The binder covers a continuous patch of the target made from a helix, the loop that follows it, and the edges of nearby strands. The patch is mixed: basic side chains lie close to greasy and aromatic ones, with a flexible, polar turn along one side. The target is holo-[acyl-carrier-protein] synthase from Erysipelotrichaceae, an enzyme that attaches the phosphopantetheine arm to acyl carrier protein. The binder is a nanobody, numbered sequentially along its chain.

Structures and binding outcomes alike are computed here; none has been measured.

Target sequence: MMRIGCDIVQIQRIRSSLAHKILSENEQRIYQTLKEQRAIEFLAGHFAAKEAVFKTLDKPVDFKDIEITYDQMGRPICNIENVQISISHEKEYAMAVALRVFL

Starting nanobody: QVQLQESGGGLVQAGGSLRLSCAKSGRTFGDLVIGWFRQAPGKEREFVAAIEWSDGSTNYADSVKGRFTILRDKGMNTAYLQMNSLEPEDTAVYYCAAIDYNTRLNRRRVFWGQGTQVTVSS

Predicted structure:
């Protein structure tokens, strides 16, 4: 059985104050190194990914507890078991897809 | 893959200066940020400074503004952290980090160095 979540966000609507609400400590460390546009794109992509992951879950989870990291190929991964994600940007939008596989 | 090697740590008296180096090797996607972080005993790793590799723009933690300067030398593939007016509270292991972006493929890689110890005595 599989469950899919998807989310799209408009990057220009993302406020930097969202970072304190949704980013884990590790994610905030990376965010702090980024300047203006790159920082907002990072935040938008991670927000979209966490929304997508949330839609695959049976119970609410604090977004700070959904941690997104990157593998050696640069692909985003999350800490939720059996969930894979993908994040994409195009100009004004960020979108993400999450796939949860039930064993 | 990117490799990072920190150097230049050591023991220094309060009020002194020290310059850390972070030599990078390996292929990058194209967009690169080099950053310094530090971790004191019993504390979480915290941001210190970062530099955009292409245009040299910088970003600093409030605790080090005016005392620390991050620089890069593209020819030597090296970033530097010049630390002036050092205080005992600056004692930590300093880590270099590279955030390597491929905007077209929407990929990000994060690499860490092994760290270099800085000890500031009073």

In the starting model, the nanobody's framework meets one end of the target helix: Phe37 and Arg45 pack on target Arg29, and Glu44 forms a salt bridge with it. In CDR2, Ala50 packs on target Thr33 and Glu52 pairs with target Arg38. CDR3 reaches furthest, with Tyr101 on target Leu34 and Arg38, Arg107 on Gly74 and Arg75, and Arg108 on Phe42 and Tyr70. This starting design is the first current lead.

## Design 1: Y101F/R109K

These two CDR3 mutations leave predicted affinity about the same, so the current lead stays as it is. Tyr101 packs on target Leu34 and Arg38, and Phe101 does too. Arg109 packs on target Gln72 and Met73; Lys109 packs on Met73 and Gly74, and its side chain hydrogen-bonds to the backbone of Gln72. The tyrosine hydroxyl is probably dispensable, since it has no recorded hydrogen bond to lose.

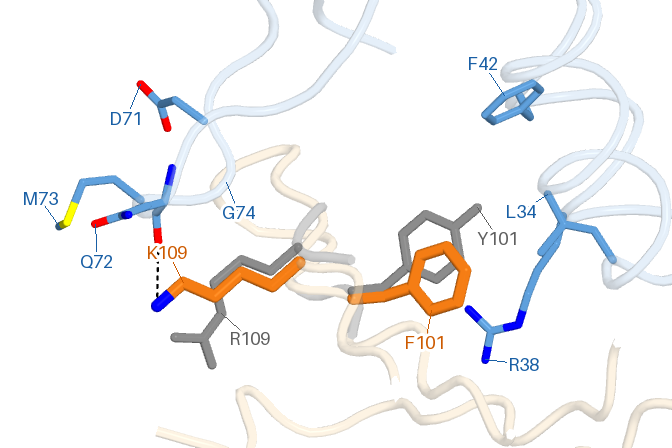
Y101F and R109K beside target Leu34, Arg38, Gln72, Met73 and Gly74, with the old side chains gray, the new ones orange and the target's residues blue. The close-ups each come from a single predicted structure, whose polar contacts are dashed; the text follows the consensus of the predictions, so the two can differ.

## Design 2: R107D

Predicted affinity is lower with this CDR3 mutation, and the current lead is kept. Arg107 packs on target Gly74 and Arg75, although its positive charge sits close to that of Arg75. Aspartate removes the like charge, but the model gives it no dependable placement. The likelier loss is the reach of the long arginine side chain.

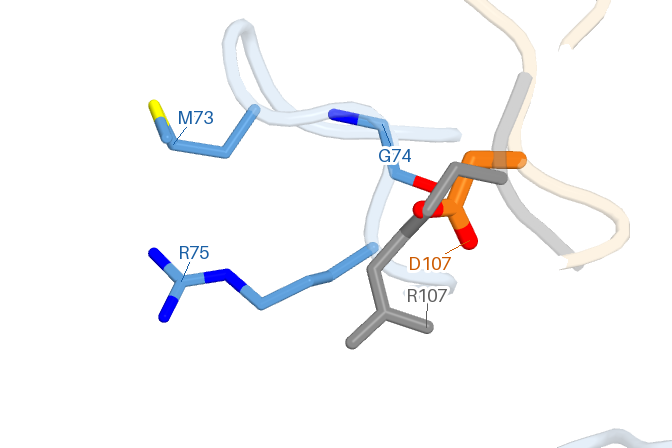
R107D beside target Met73, Gly74 and Arg75.

## Design 3: T58Y

The predicted effect of this CDR2 mutation is neutral, and the current lead does not change. Residue 58 hydrogen-bonds to target Lys35 through its own backbone, and that bond is present with either side chain. This probably explains why the much larger, aromatic tyrosine makes so little difference.

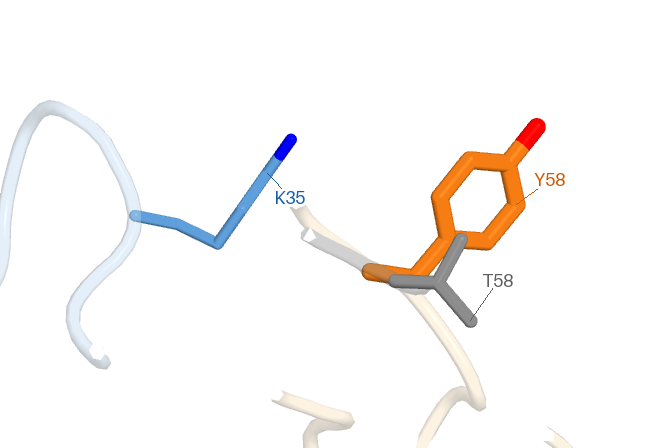
T58Y beside target Lys35.

## Design 4: A50V/Y101E

This pair is predicted to weaken binding, so neither mutation is carried forward. In the current lead, Ala50 packs on target Thr33, while Tyr101 packs on target Leu34 and Arg38. Neither replacement is placed reliably by the model. Valine's extra bulk at 50 may be a problem, but the pair does not show which mutation is responsible.

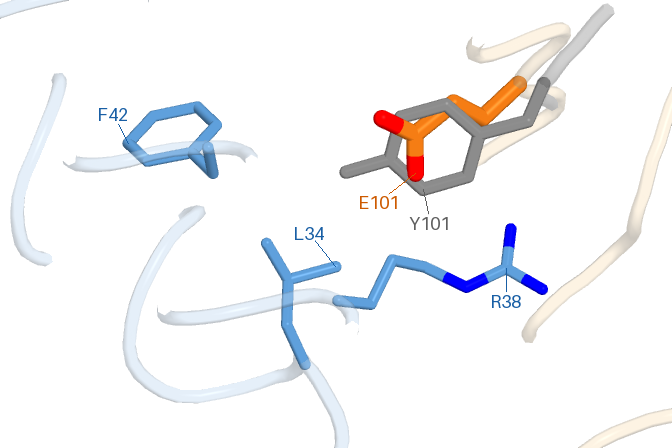
Y101E beside target Leu34, Arg38 and Phe42.

## Design 5: Y101V

With this single mutation, predicted affinity barely moves, and the current lead remains in place. Valine is smaller than tyrosine and has no aromatic ring. It makes no lasting contact with the target, whereas Tyr101 packs on Leu34 and Arg38. The inference is that this packing contributes little to the predicted binding.

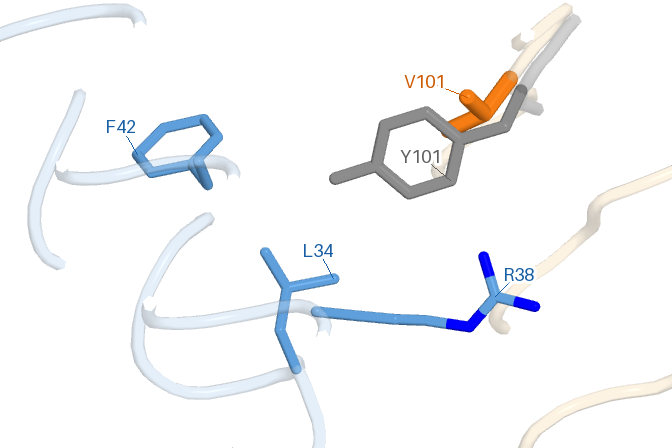
Y101V beside target Leu34, Arg38 and Phe42.

## Design 6: R108E

The modelled interaction gets weaker, and the current lead keeps Arg108. That CDR3 arginine packs on target Phe42 and Tyr70, hydrogen-bonds to Tyr70, and shares a backbone-to-backbone hydrogen bond with Gly74. The model cannot place Glu108 with confidence. A shorter, acidic side chain is probably a poor substitute for packing against two aromatic residues.

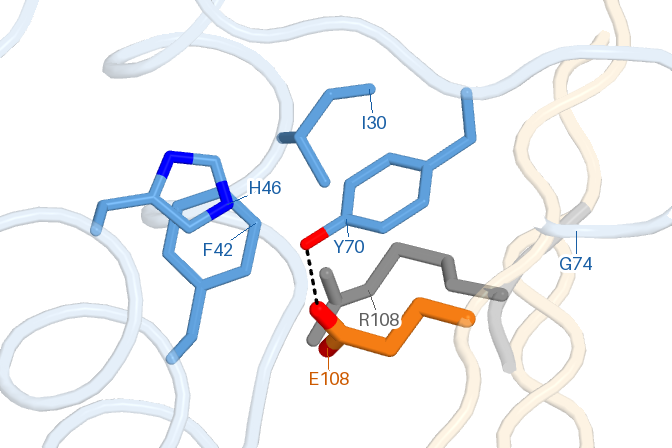
R108E beside target Ile30, Phe42, His46, Tyr70 and Gly74.

## Design 7: D31N/A50H

Together, these mutations in CDR1 and CDR2 are expected to reduce affinity, and the current lead stands. Asp31 lies within light reach of target Arg38, and Ala50 packs on target Thr33. The positions of both new side chains are uncertain. Asparagine gives up the negative charge facing Arg38, a possible cause, though histidine at 50 changes the surface as well and the two effects cannot be separated.

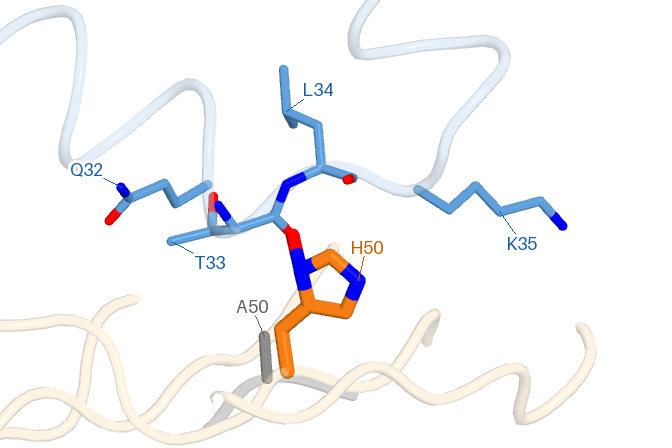
A50H beside target Gln32, Thr33, Leu34 and Lys35.

## Design 8: A50M/E52Q

Predicted affinity decreases for this CDR2 pair, which is not carried forward. Ala50 starts out packed on target Thr33, and Glu52 starts out in a salt bridge with target Arg38. Neither Met50 nor Gln52 settles into a trustworthy position. Neutral glutamine cannot form a salt bridge, which may contribute, but the larger methionine is an equally open suspect.

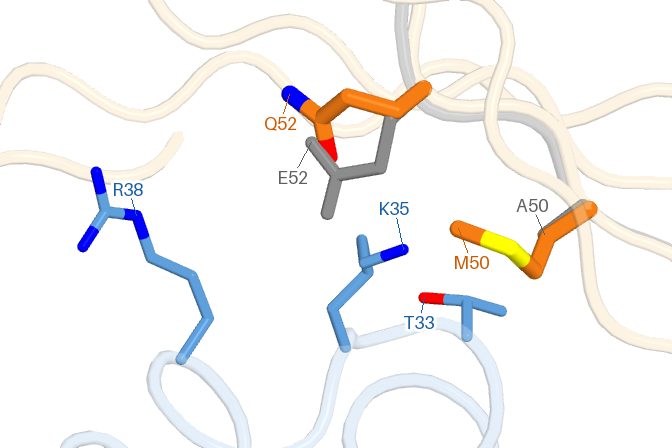
A50M and E52Q beside target Thr33, Lys35 and Arg38.

## Design 9: R107N

This mutation is predicted to weaken binding, and the current lead retains Arg107. Asparagine is polar and uncharged, so it cannot repel target Arg75, yet the model finds no secure position for it. Arginine's packing on target Gly74 and Arg75 is again the likely loss, because asparagine is far shorter.

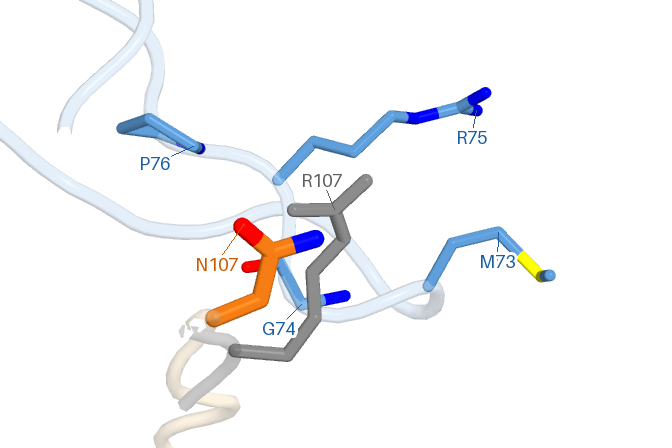
R107N beside target Met73, Gly74, Arg75 and Pro76.

## Design 10: R107P

Predicted affinity is lower here too, and the current lead is unchanged. Proline replaces a long, flexible, charged side chain with a compact ring, and its modelled placement is unreliable. It probably cannot span the surface of target Gly74 and Arg75 as Arg107 does.

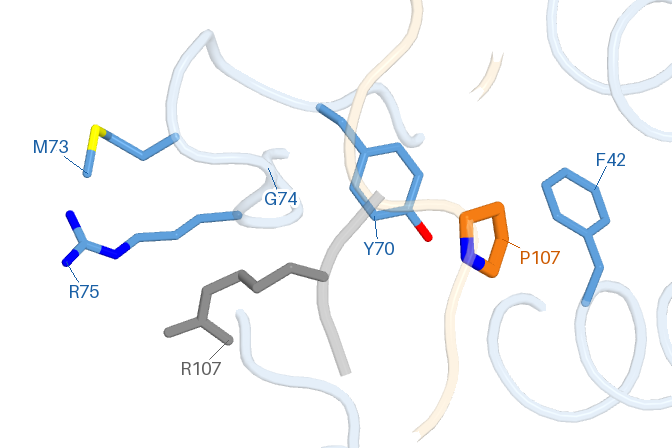
R107P, laid onto the earlier design's pose, beside target Phe42, Tyr70, Met73, Gly74 and Arg75.

## Design 11: F29Y/R107K

The modelled interaction becomes weaker with this pair, and both original residues stay in the current lead. Phe29, in CDR1, makes only light contact with target Met73, while Arg107 packs on target Gly74 and Arg75. Neither new side chain has a clear position. Lysine keeps the positive charge, so charge alone may not be enough at 107, but F29Y could also be responsible.

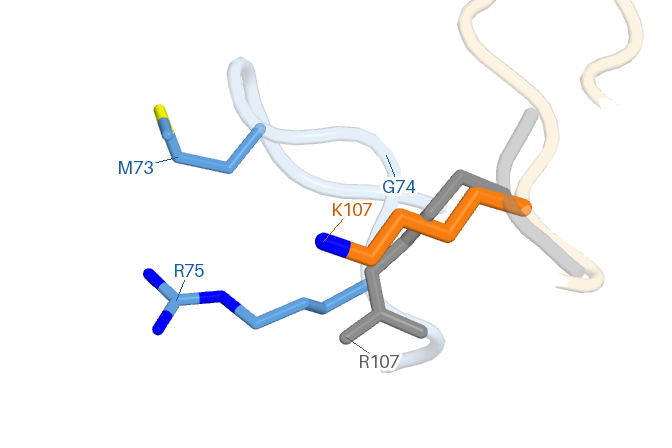
R107K beside target Met73, Gly74 and Arg75.

## Design 12: A50V/Y101R

This pair is expected to reduce affinity, leaving the current lead in place. Arg101 brings a positive charge towards target Arg38, where Tyr101 packs on Arg38 and Leu34; Val50 replaces the alanine on target Thr33. Both new positions are poorly defined. A50V also appears in Design 4 with an acidic residue at 101, so bulk at 50 is a plausible shared cause, though not an isolated one.

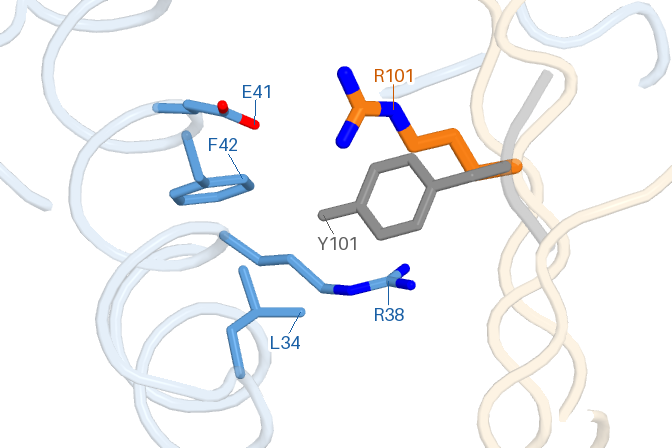
Y101R beside target Leu34, Arg38, Glu41 and Phe42.

## Design 13: Y101W/R109S

Predicted affinity drops with these CDR3 mutations, and neither enters the current lead. Tryptophan is larger than the tyrosine that packs on target Leu34 and Arg38. Serine is much shorter than the arginine that packs on target Gln72 and Met73, and may not reach them. The model is unsure of both placements, and the separate contributions remain unknown.

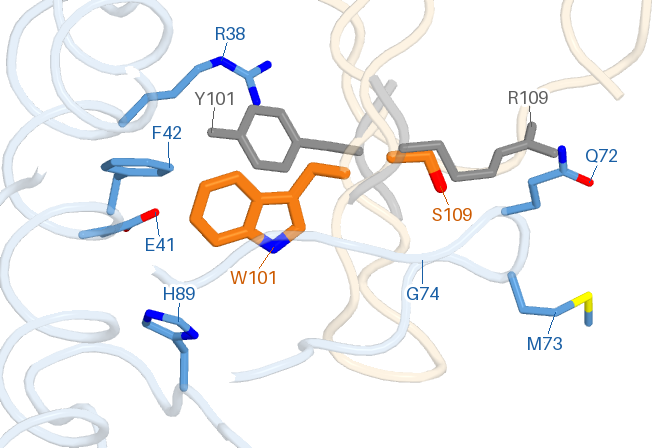
Y101W and R109S beside target Arg38, Glu41, Phe42, Gln72, Met73, Gly74 and His89.

## Design 14: V33I

Predicted affinity is higher with this CDR1 mutation, and the design carrying Ile33 becomes the current lead. Val33 lightly touches target Thr33 and Arg38; the slightly larger isoleucine also brushes Leu34. Elsewhere, Tyr101 loses its packing on Leu34, and Asn106 loses its packing on Ser88 and its hydrogen bond to His89. On balance, these contacts do not explain the gain.

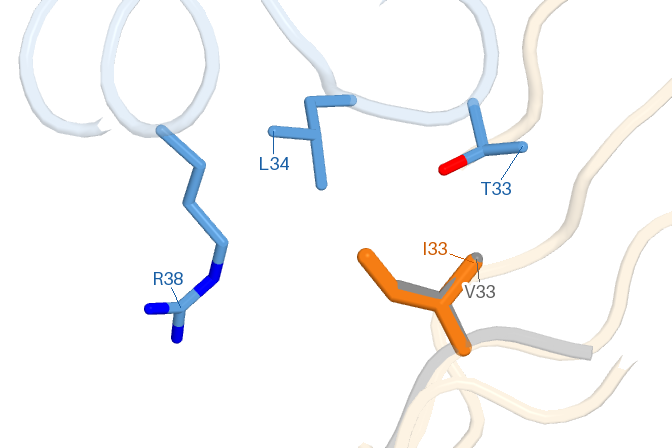
V33I beside target Thr33, Leu34 and Arg38.

## Design 15: I33K

This mutation is predicted to weaken binding by a large margin, so the current lead keeps Ile33. The isoleucine makes light contact with target Thr33, Leu34 and Arg38. Lysine has no dependable position in the model. Its positive charge would lie in a neighborhood that already holds target Lys35 and Arg38, and repulsion is the likely reason.

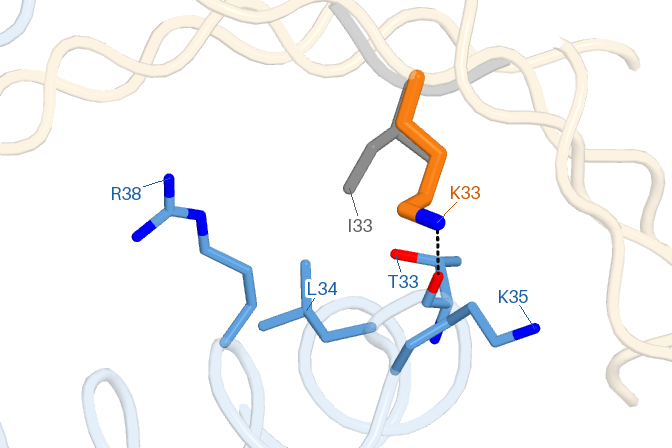
I33K beside target Thr33, Leu34, Lys35 and Arg38.

## Design 16: N106F/R108F

This CDR3 pair is predicted to strengthen binding by a large margin, and both phenylalanines join Ile33 in the current lead. Asn106 only grazes target Gly74, Ile87, Ser88 and His89, whereas Phe106 packs on Phe42, Gly45, His46 and Ile87. Phe108 keeps Arg108's packing on Phe42 and Tyr70, adds Ile30, and retains the backbone bond with Gly74. Aromatic side chains probably suit this greasy surface, but the pair does not show how the gain is shared.

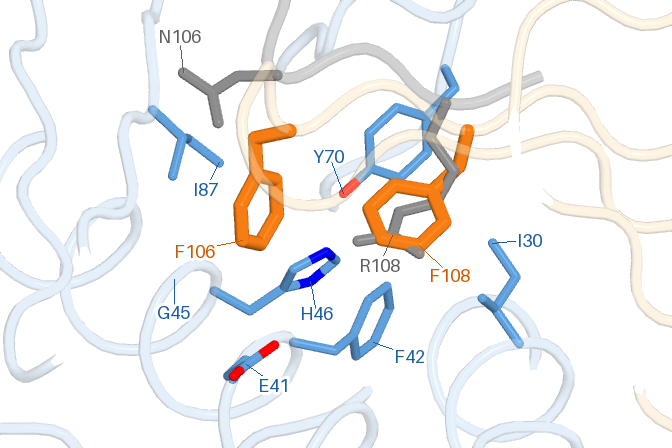
N106F and R108F beside target Ile30, Glu41, Phe42, Gly45, His46, Tyr70 and Ile87.

## Design 17: T103S/F108R

Predicted affinity is much lower for this CDR3 pair, and the current lead keeps Thr103 and Phe108. Ser103 gains a backbone hydrogen bond to target His89, and Arg108 regains one to Tyr70 while still packing on Phe42 and Tyr70. However, packing on Ile30 disappears, as does Ile33's packing on Thr33 and Leu34. Lost greasy contact is a likely cause, although T103S may also play a part.

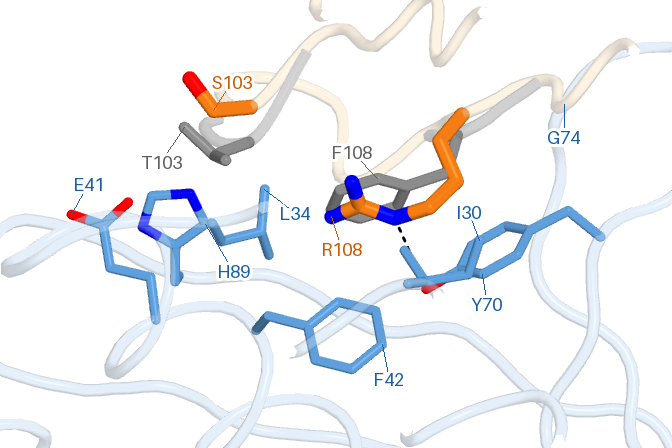
T103S and F108R beside target Ile30, Leu34, Glu41, Phe42, Tyr70, Gly74 and His89.

## Design 18: I33G/E52D

The modelled interaction gets stronger, and Gly33 and Asp52 enter the current lead beside Phe106 and Phe108. Glycine gives up Ile33's packing on target Thr33 and Leu34, keeping only a light touch on Thr33. Glu52 has no lasting contact in the preceding lead, while Asp52 packs on target Lys35 and forms a salt bridge with it. That pairing of opposite charges may drive the gain, but the contribution of I33G is not isolated.

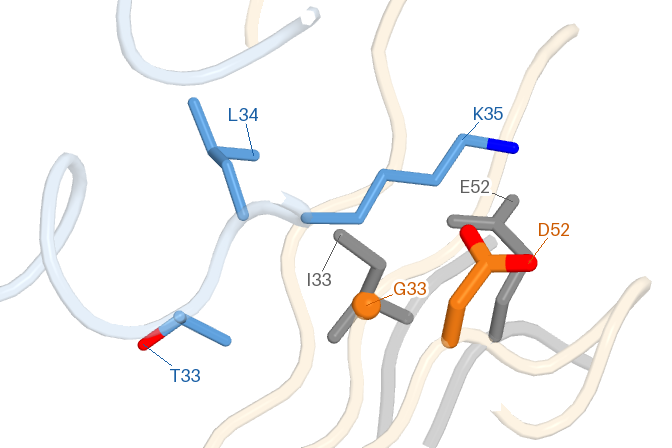
I33G and E52D beside target Thr33, Leu34 and Lys35.

## The overall best design

Design 18 is the overall best, with a predicted affinity far above that of the starting nanobody. It carries V33G, E52D, N106F and R108F.

Final nanobody: QVQLQESGGGLVQAGGSLRLSCAKSGRTFGDLGIGWFRQAPGKEREFVAAIDWSDGSTNYADSVKGRFTILRDKGMNTAYLQMNSLEPEDTAVYYCAAIDYNTRLFRFRVFWGQGTQVTVSS

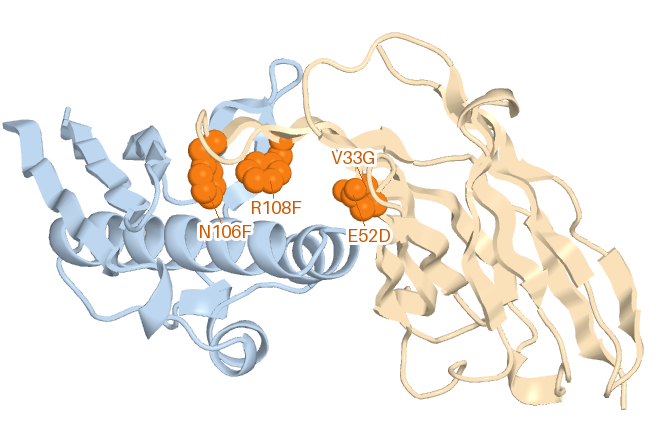
The whole final complex, with the target pale blue, the binder pale orange, and the side chains that differ from the start as orange spheres.

## What this target wants from a binder

The predictions favor aromatic side chains at binder positions 106 and 108, over the target surface formed by Ile30, Phe42, Gly45, His46, Tyr70 and Ile87. The two phenylalanines arrive together, so their shares are unknown. Glutamate at 108 is best avoided, and a return to arginine there looks costly, though that test includes T103S.

Position 107 favors arginine, packed along target Gly74. Aspartate, asparagine and proline each lower predicted affinity on their own; lysine does so only alongside F29Y, so its case is less certain.

Near target Lys35 and Arg38, the predictions favor acidic side chains. Asp52 pairs with Lys35 and Asp31 with Arg38 in the final model, although no single mutation proves either contribution. Lysine at 33 is strongly disfavored, while valine, isoleucine and glycine all appear in current leads.

Small alanine is the safer choice at 50, against target Thr33: valine, histidine and methionine all appear in weaker predicted designs, but always with a second mutation. Position 101 tolerates phenylalanine or valine, and 58 accepts tyrosine, so neither seems to demand one particular side chain. At 109, lysine looks acceptable and serine doubtful, both judged only in pairs. The framework contacts around target Arg29, including the Glu44 salt bridge, persist in the final model but are never tested by mutation.